# Tuning a nanobody against an RNA polymerase alpha C-terminal domain protein

The target is an RNA polymerase alpha subunit C-terminal domain-containing protein from an unclassified Sporosarcina, possibly just one domain of it. The site spans helices and loops, mixing hydrophobic side chains with many glutamates.

Target sequence: MTNHTIIRFDKEKYLQEPIEMLELSVRLTKILKKNDIHTLEDLITKDTFELEGTGPVFRKELEEVIYEIKLEVNK

Starting nanobody (VHH): QVQLVESGGGLVQAGGSLRLSCAASGFTVSVWRMEWYRQAPGKEREGVATLEPNGHGTRYADSVKGRFTISRDNAKNTVYLQMNSLKPEDTAVYYCNVKSPLDRLTGASYWGQGTQVTVSA

The two are predicted to dock like this:
Amino acid sequence: MTNHTIIRFDKEKYLQEPIEMLELSVRLTKILKKNDIHTLEDLITKDTFELEGTGPVFRKELEEVIYEIKLEVNK
Amino acid sequence: QVQLVESGGGLVQAGGSLRLSCAASGFTVSVWRMEWYRQAPGKEREGVATLEPNGHGTRYADSVKGRFTISRDNAKNTVYLQMNSLKPEDTAVYYCNVKSPLDRLTGASYWGQGTQVTVSA
Repeated sequence: MTNHTIIRFDKEKYLQEPIEMLELSVRLTKILKKNDIHTLEDLITKDTFELEGTGPVFRKELEEVIYEIKLEVNK
Repeated sequence: QVQLVESGGGLVQAGGSLRLSCAASGFTVSVWRMEWYRQAPGKEREGVATLEPNGHGTRYADSVKGRFTISRDNAKNTVYLQMNSLKPEDTAVYYCNVKSPLDRLTGASYWGQGTQVTVSA
């Protein structure tokens, strides 16, 4: 055992983090929050395909972010 | 809202010590990569220390190894930089920084306002 404490990644705490940490566009962040999507967990568990005001650019931005969050959680 | 506030800078004699603090709000420091950078007058900003989330390790610039230590206090949601054996070359504005997972996609990260450290001969 090394001289330091080994602390594993806390996936539950990570998923409770606010979507503001993702640094999405201001407009996309407002749309998500208006639709009760506030945390990383909300983003990966809730249905986002029908969000009013989103188009191809925002949808791609969302897909990339959701993919990255799922990768972090499944490491 | 995400915010980082550095404090603890000041004037110190060579060989002395300072501890910088980075108080975070709006996010949890233990689950994100936290870093310290510094910028001296007329020089480019350079990385000083990195603390990976949840104990996945630390890294330091060669110029500060053995003298500086990055750490965090999860209860206070605060990151520290303990600076020992200070040299005039350490004189700079010190910034703390958090990296988001989108940093690779956008290049964006969150920064504090900085705190001045001045080391006199």

Nobody has measured binding here; all structures and outcomes come from computational prediction. Each step mutates the current lead, meaning the best nanobody so far, in its binding loops, CDR1 to CDR3.

## CDR1, CDR2 and the target's N-terminal region

Step 1 changes valine 31 to methionine in CDR1, where the valine rests against target Lys13, Tyr14 and Glu17. One would expect this variant to bind about as tightly as the starting design, which stays the lead. Methionine touches the same residues. Elsewhere, binder Arg104 gains a salt bridge to target Glu68 while binder Asn54 leaves target Arg8, perhaps an even trade.

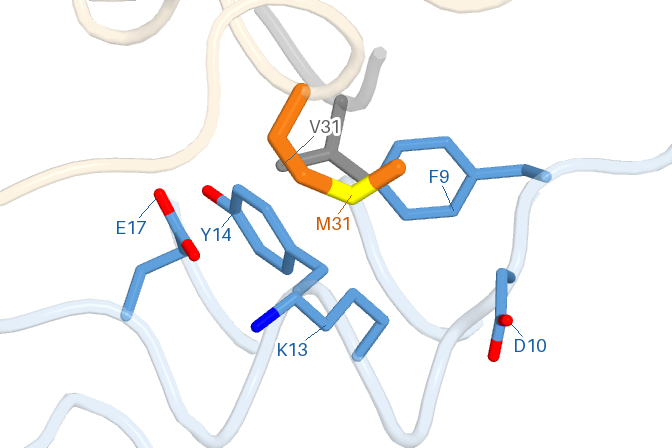
Valine 31 to methionine beside target Lys13, Tyr14 and Glu17, with the old side chain gray, the new one orange and target residues blue. Dashes in these pictures mark polar contacts in a single prediction; the description keeps to bonds found in a majority of the models.

Step 2 combines asparagine 54 to aspartate with serine 109 to glycine. The asparagine lies against target Arg8 and Phe9, and the serine grazes target Glu23. The predicted hold is tighter, and both mutations carry forward. Asp54 meets target Ile7, Gly109 makes a backbone hydrogen bond to target Glu23, and binder Arg104 gains a salt bridge to target Glu64. Glycine may let the backbone approach more closely, though neither mutation can be credited alone.

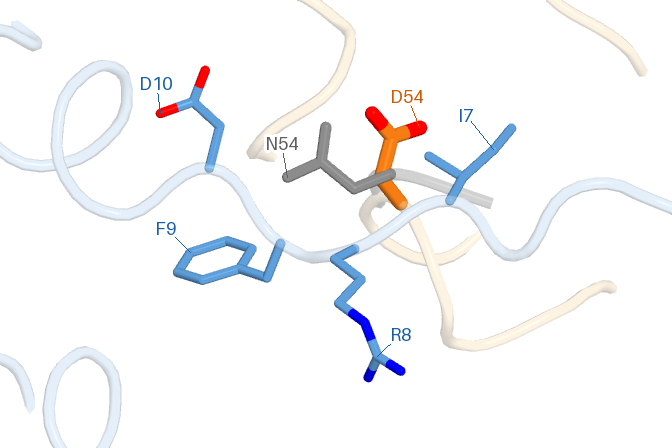
Asparagine 54 to aspartate, with target Ile7, Arg8, Phe9 and Asp10.

Step 3 changes aspartate 54 to leucine, at the contact with target Ile7. This is predicted to make the nanobody bind far worse, with no reliable placement on the target. Leucine might seem a natural partner for isoleucine, but this position may be partly exposed and prefer a polar group.

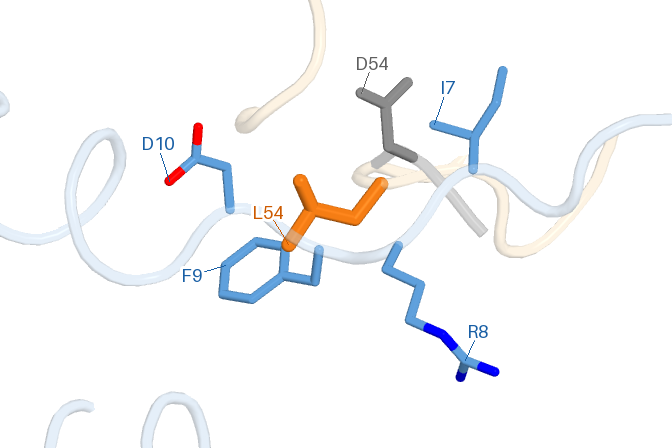
Aspartate 54 to leucine, overlaid on the earlier pose near target Ile7, Arg8 and Phe9.

Step 4 makes three mutations: glycine 26 to arginine, aspartate 54 to threonine and leucine 105 to methionine. The glycine skims target Pro18, while the aspartate and leucine contact target Ile7 and Leu22, respectively. One would expect weaker binding than with the current lead. The nanobody docks differently, with Arg26 against target Phe49 and forming salt bridges to target Asp47 and Glu50. Thr54 and Met105 find no lasting partners, so the new bridges apparently fail to repay what is lost.

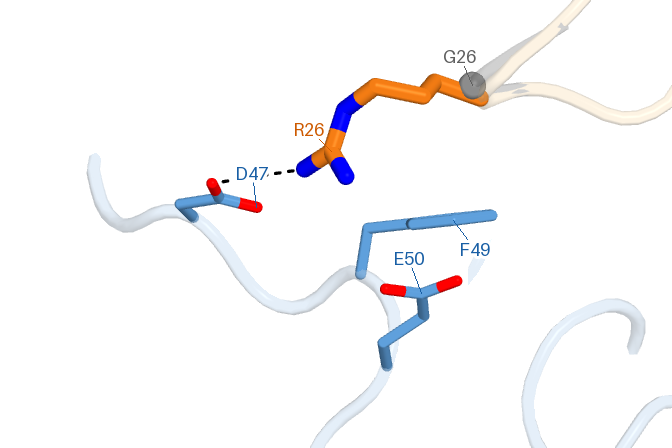
Glycine 26 to arginine near target Asp47, Phe49 and Glu50, with the old binder overlaid on the new pose.

Step 5 changes aspartate 54 to asparagine, proline 101 to leucine and alanine 108 to serine. The aspartate contacts target Ile7; the proline and alanine only brush target Glu72 and Glu23, respectively. The modelled hold is far looser, and no convincing complex forms. Losing proline's rigidity or aspartate's charge could be responsible, but the effects cannot be separated.

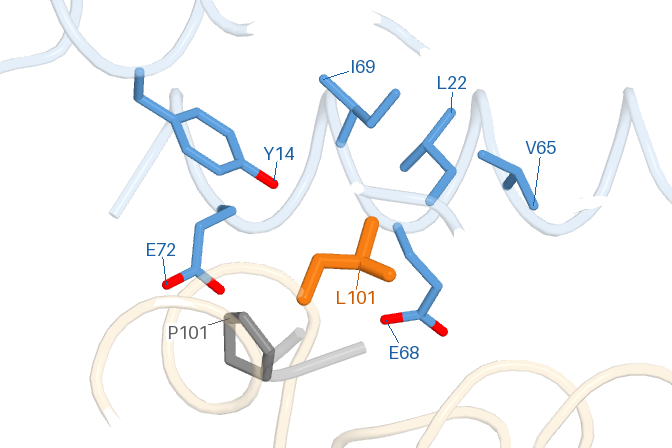
Proline 101 to leucine, with target Val65, Glu68, Ile69 and Glu72.

Step 6 changes phenylalanine 27 to tyrosine, valine 31 to asparagine and leucine 105 to lysine. On the target, the phenylalanine touches Met21, the valine Lys13, Tyr14 and Glu17, and the leucine Leu22. Together these mutations make predicted binding far worse and leave the docking uncertain. Each makes a hydrophobic contact more polar, which probably raises the cost of burying it.

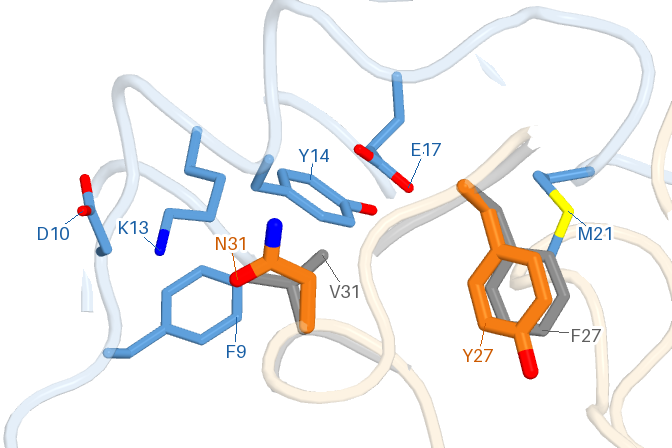
Valine 31 to asparagine and phenylalanine 27 to tyrosine, overlaid on the earlier pose near target Lys13, Tyr14, Glu17 and Met21.

Step 7 tries valine 31 to methionine on the current lead, where the valine still meets target Lys13, Tyr14 and Glu17. One would expect tighter binding, and this variant becomes the lead. Met31 keeps those contacts and adds target Phe9, although binder Leu105 eases off target Leu22. The longer, flexible side chain probably helps by reaching the aromatic ring, which it does not do in step 1. A mutation's value can depend on the surrounding sequence.

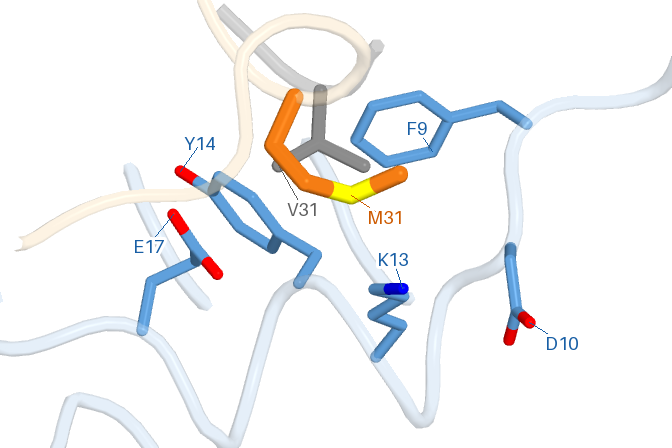
Valine 31 to methionine, with target Phe9, Lys13, Tyr14 and Glu17.

Step 8 changes aspartate 54 to tryptophan, again at the contact with target Ile7. The computed hold is far looser, with no dependable binding orientation. Taken with the leucine result, this suggests the position tolerates hydrophobic bulk poorly.

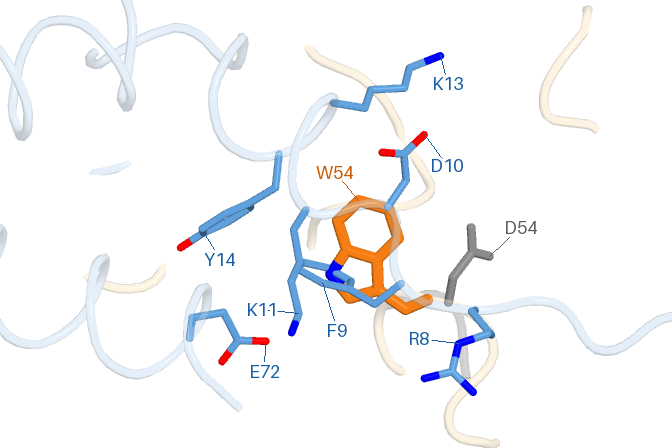
Aspartate 54 to tryptophan, overlaid on the earlier pose near target Arg8, Phe9 and Asp10.

Step 9 combines threonine 28 to lysine, methionine 31 to isoleucine and aspartate 54 to tryptophan. On the target, the threonine touches Lys13 and hydrogen bonds to Glu17, the methionine meets Phe9, Lys13, Tyr14 and Glu17, and the aspartate meets Ile7. The set is predicted to make binding far worse, without a settled complex. Trp54 alone does as much, so little can be learned about the other two.

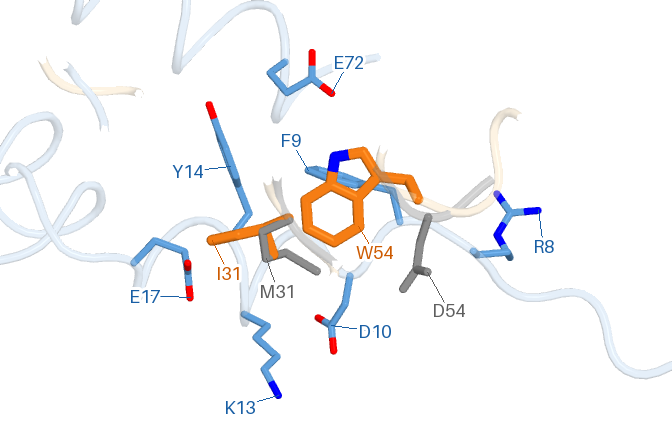
Aspartate 54 to tryptophan and methionine 31 to isoleucine, overlaid on the earlier pose near target Phe9, Lys13, Tyr14 and Glu17.

Step 10 changes glycine 55 to serine, where the glycine lightly touches target Ile7. One would expect this variant to bind more weakly than the current lead. Serine makes no consistent target contact. The contacts explain little, though the loop may need a backbone shape that glycine adopts more easily.

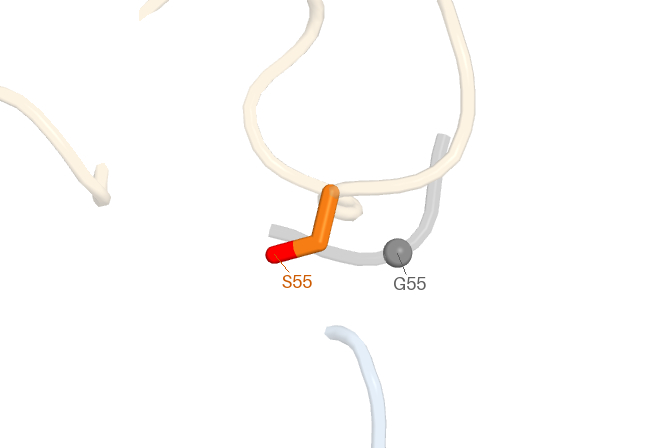
Glycine 55 to serine, with the old binder overlaid on the new pose and no target residue near enough to draw.

## CDR1 and CDR3 along the target's glutamates

Step 11 pairs threonine 28 to lysine with alanine 108 to serine. The threonine sits against target Lys13 and hydrogen bonds to target Glu17, while the alanine grazes target Glu23. The predicted hold is far looser, and the nanobody cannot be placed reliably. Repulsion between the new lysine and target Lys13 is plausible, but Lys28 is not tested alone.

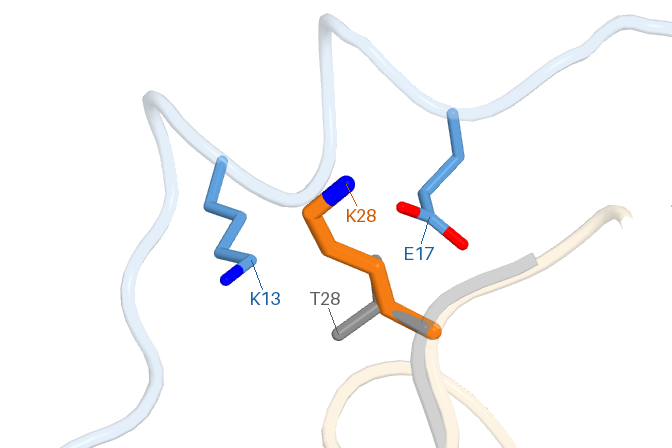
Threonine 28 to lysine, overlaid on the earlier pose beside target Lys13 and Glu17.

Step 12 changes aspartate 103 to alanine, leucine 105 to valine and alanine 108 to serine. The aspartate has no stable partner, the leucine skims target Leu22 and Glu23, and the alanine skims that same glutamate. These mutations are predicted to make the nanobody bind better, and all three join the lead.

Ala103 makes a backbone hydrogen bond to target Glu68, Val105 settles against target Leu22 and Glu23, and Ser108 stays peripheral. Removing a negative charge near an acidic helix may help, as may valine's compact shape, but the credit belongs to the set. Ser108 is evidently tolerated here, which points further suspicion at Lys28 in step 11.

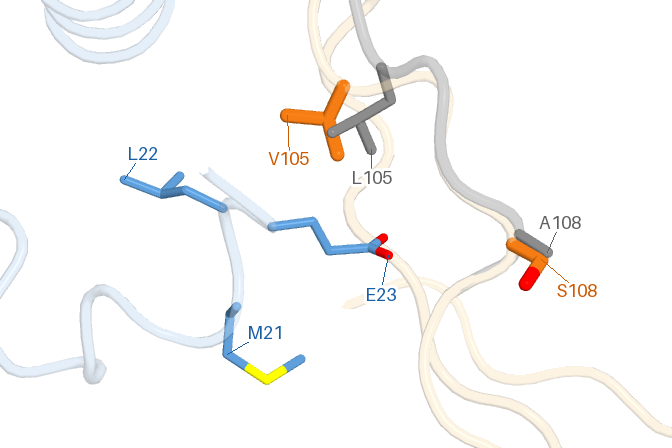
Leucine 105 to valine and alanine 108 to serine, with target Met21, Leu22 and Glu23.

Step 13 changes threonine 28 to tyrosine. The threonine now hydrogen bonds to target Lys13 and Glu17, leans on the lysine and makes a backbone hydrogen bond to the glutamate. One would expect weaker binding than with the current lead. Tyrosine touches both residues and keeps the backbone bond but loses the side-chain bonds. Either that loss or the ring's bulk could matter.

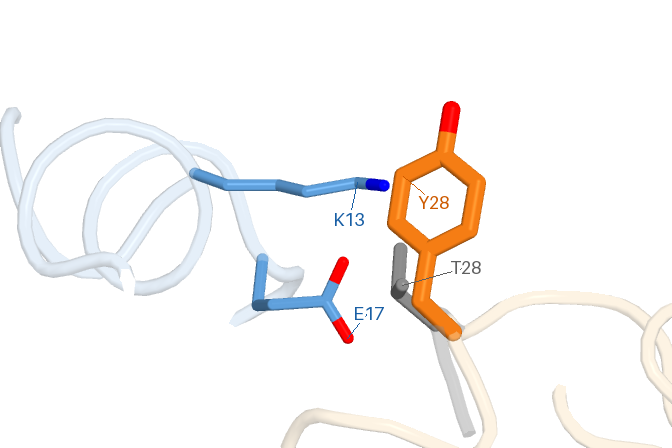
Threonine 28 to tyrosine, with target Lys13 and Glu17.

Step 14 changes threonine 28 to glutamine, at the same contacts with target Lys13 and Glu17. The modelled hold is about the same, so the lead keeps threonine. Glutamine rests against target Glu17 and retains the backbone bond. It also gives up the side-chain bonds, at no apparent cost, making bulk the likelier problem for tyrosine.

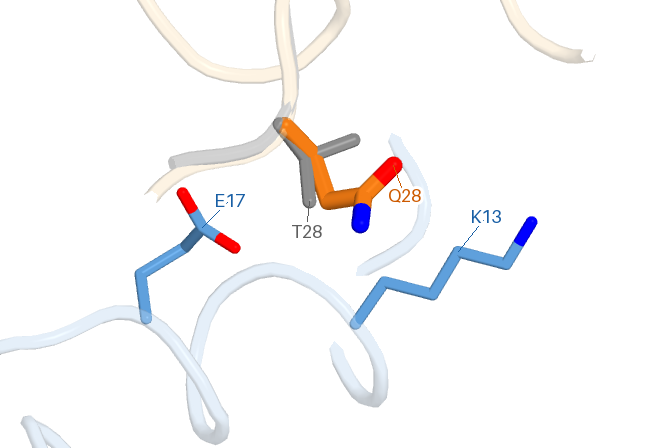
Threonine 28 to glutamine, with target Lys13 and Glu17.

## Around target Met21 and the neighboring helices

Step 15 pairs serine 100 to threonine with leucine 102 to valine. The serine brushes target Met21, and the leucine lies against target Glu68. The pair makes predicted binding far worse. Thr100 contacts target Met21 and hydrogen bonds to target Glu23, Val102 shifts to target Leu22 and Glu23, and binder Gly55 gains a backbone bond to target Ile7. However, binder Val105 loses its packing and binder Arg104 leaves target Glu64. The two beta-branched side chains may reshape CDR3, displacing more useful contacts.

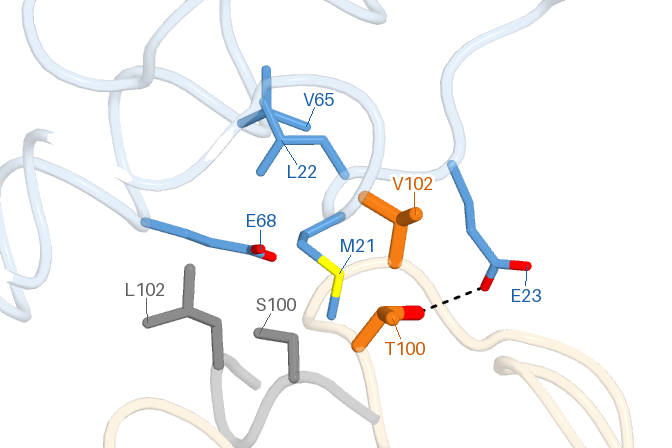
Leucine 102 to valine and serine 100 to threonine near target Met21, Leu22, Glu23 and Glu68, with the old binder overlaid on the new pose.

Step 16 changes phenylalanine 27 to arginine, arginine 104 to asparagine and glycine 107 to asparagine. The phenylalanine contacts target Met21, and the glycine grazes target Glu23. Arg104 lies along target Glu61, Glu64, Val65 and Glu68, with a salt bridge to the first and a backbone bond to the last. One would expect far weaker binding, and no credible complex emerges. Removing both a hydrophobic contact and a complementary charge is a likely cause.

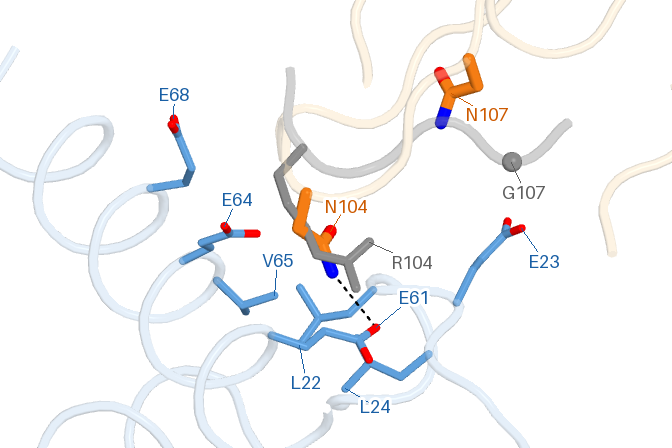
Arginine 104 to asparagine and glycine 107 to asparagine, with target Glu23, Glu61, Glu64, Val65 and Glu68.

Step 17 combines leucine 102 to tyrosine with glycine 107 to alanine. The leucine contacts target Glu68, and the glycine just reaches target Glu23. The computed hold is looser. Tyr102 hydrogen bonds to target Glu72 and Ala107 remains marginal, but binder Tyr110 loses its packing against target Glu20 and Met21. That loss may outweigh the new bond.

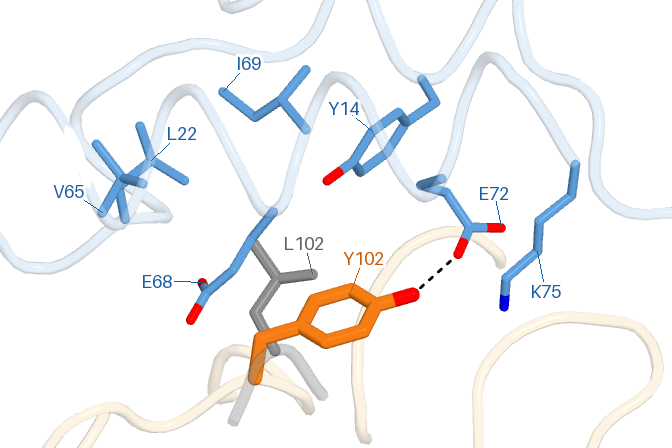
Leucine 102 to tyrosine, with target Val65, Glu68, Ile69 and Glu72.

Step 18 pairs threonine 28 to phenylalanine with serine 100 to valine. The threonine bonds to target Lys13 and Glu17, and the serine skims target Met21. These mutations are predicted to make the nanobody bind far worse. Phe28 makes the same contacts as tyrosine in step 13. Val100 meets target Met21, Leu22 and Glu23, while binder Val105 loses target Leu22. Both an aromatic ring at 28 and branching at 100 echo earlier setbacks, so either could contribute.

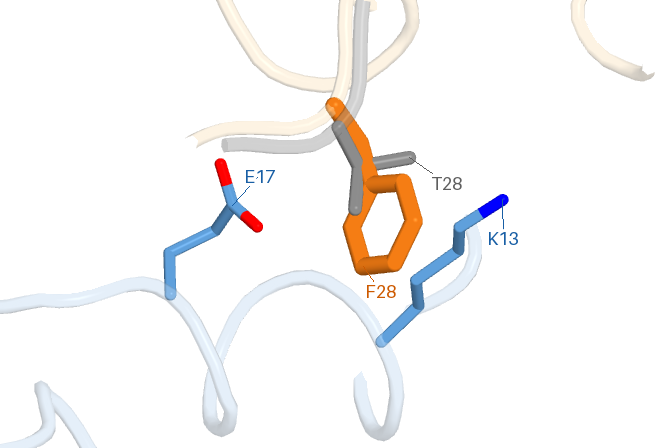
Threonine 28 to phenylalanine, with target Lys13 and Glu17.

## The whole interface

The best design is the lead from step 12, predicted to bind far better than the start and modelled with a confident interface. Its new residues are Met31, Asp54, Ala103, Val105, Ser108 and Gly109.

Final sequence: QVQLVESGGGLVQAGGSLRLSCAASGFTVSMWRMEWYRQAPGKEREGVATLEPDGHGTRYADSVKGRFTISRDNAKNTVYLQMNSLKPEDTAVYYCNVKSPLARVTGSGYWGQGTQVTVSA

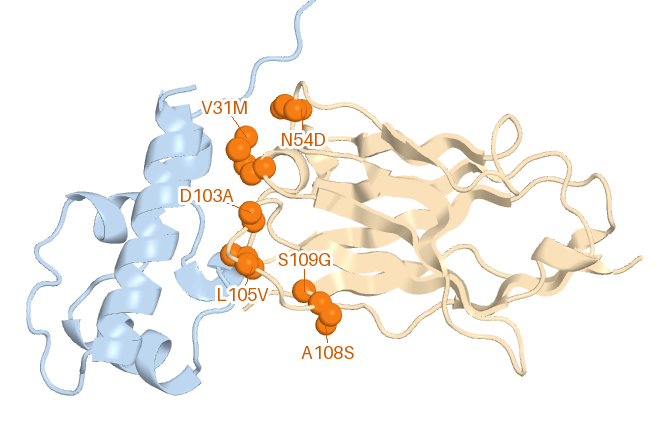
The final complex, with the target pale blue, the binder pale orange and side chains that differ from the start as orange spheres.

The predictions favor hydrophobic cover for target Met21, supplied by binder Val2, Phe27, Trp32, Val98 and Tyr110, with Trp32 also hydrogen bonding to target Glu17. Most of that cluster is never mutated, so its role is inferred from contacts. In CDR1 they favor a methionine at 31 that reaches target Phe9, and a neutral, polar, nonaromatic residue at 28. In CDR2 they favor aspartate at 54 and glycine at 55.

The favored CDR3 lays Arg104 along the target's acidic helix, with Leu102 and Val105 packing nearby. Small residues at 103 and 109 accompany backbone hydrogen bonds to target Glu68 and Glu23.

Single mutations argue against hydrophobic bulk at binder position 54, serine at 55 and tyrosine at 28. Combined mutations argue, less firmly, against lysine at 28, beta-branching at 100, polar replacements for hydrophobic contacts and removing Arg104. Throughout, added contacts are no guarantee of tighter predicted binding, especially when they displace existing packing.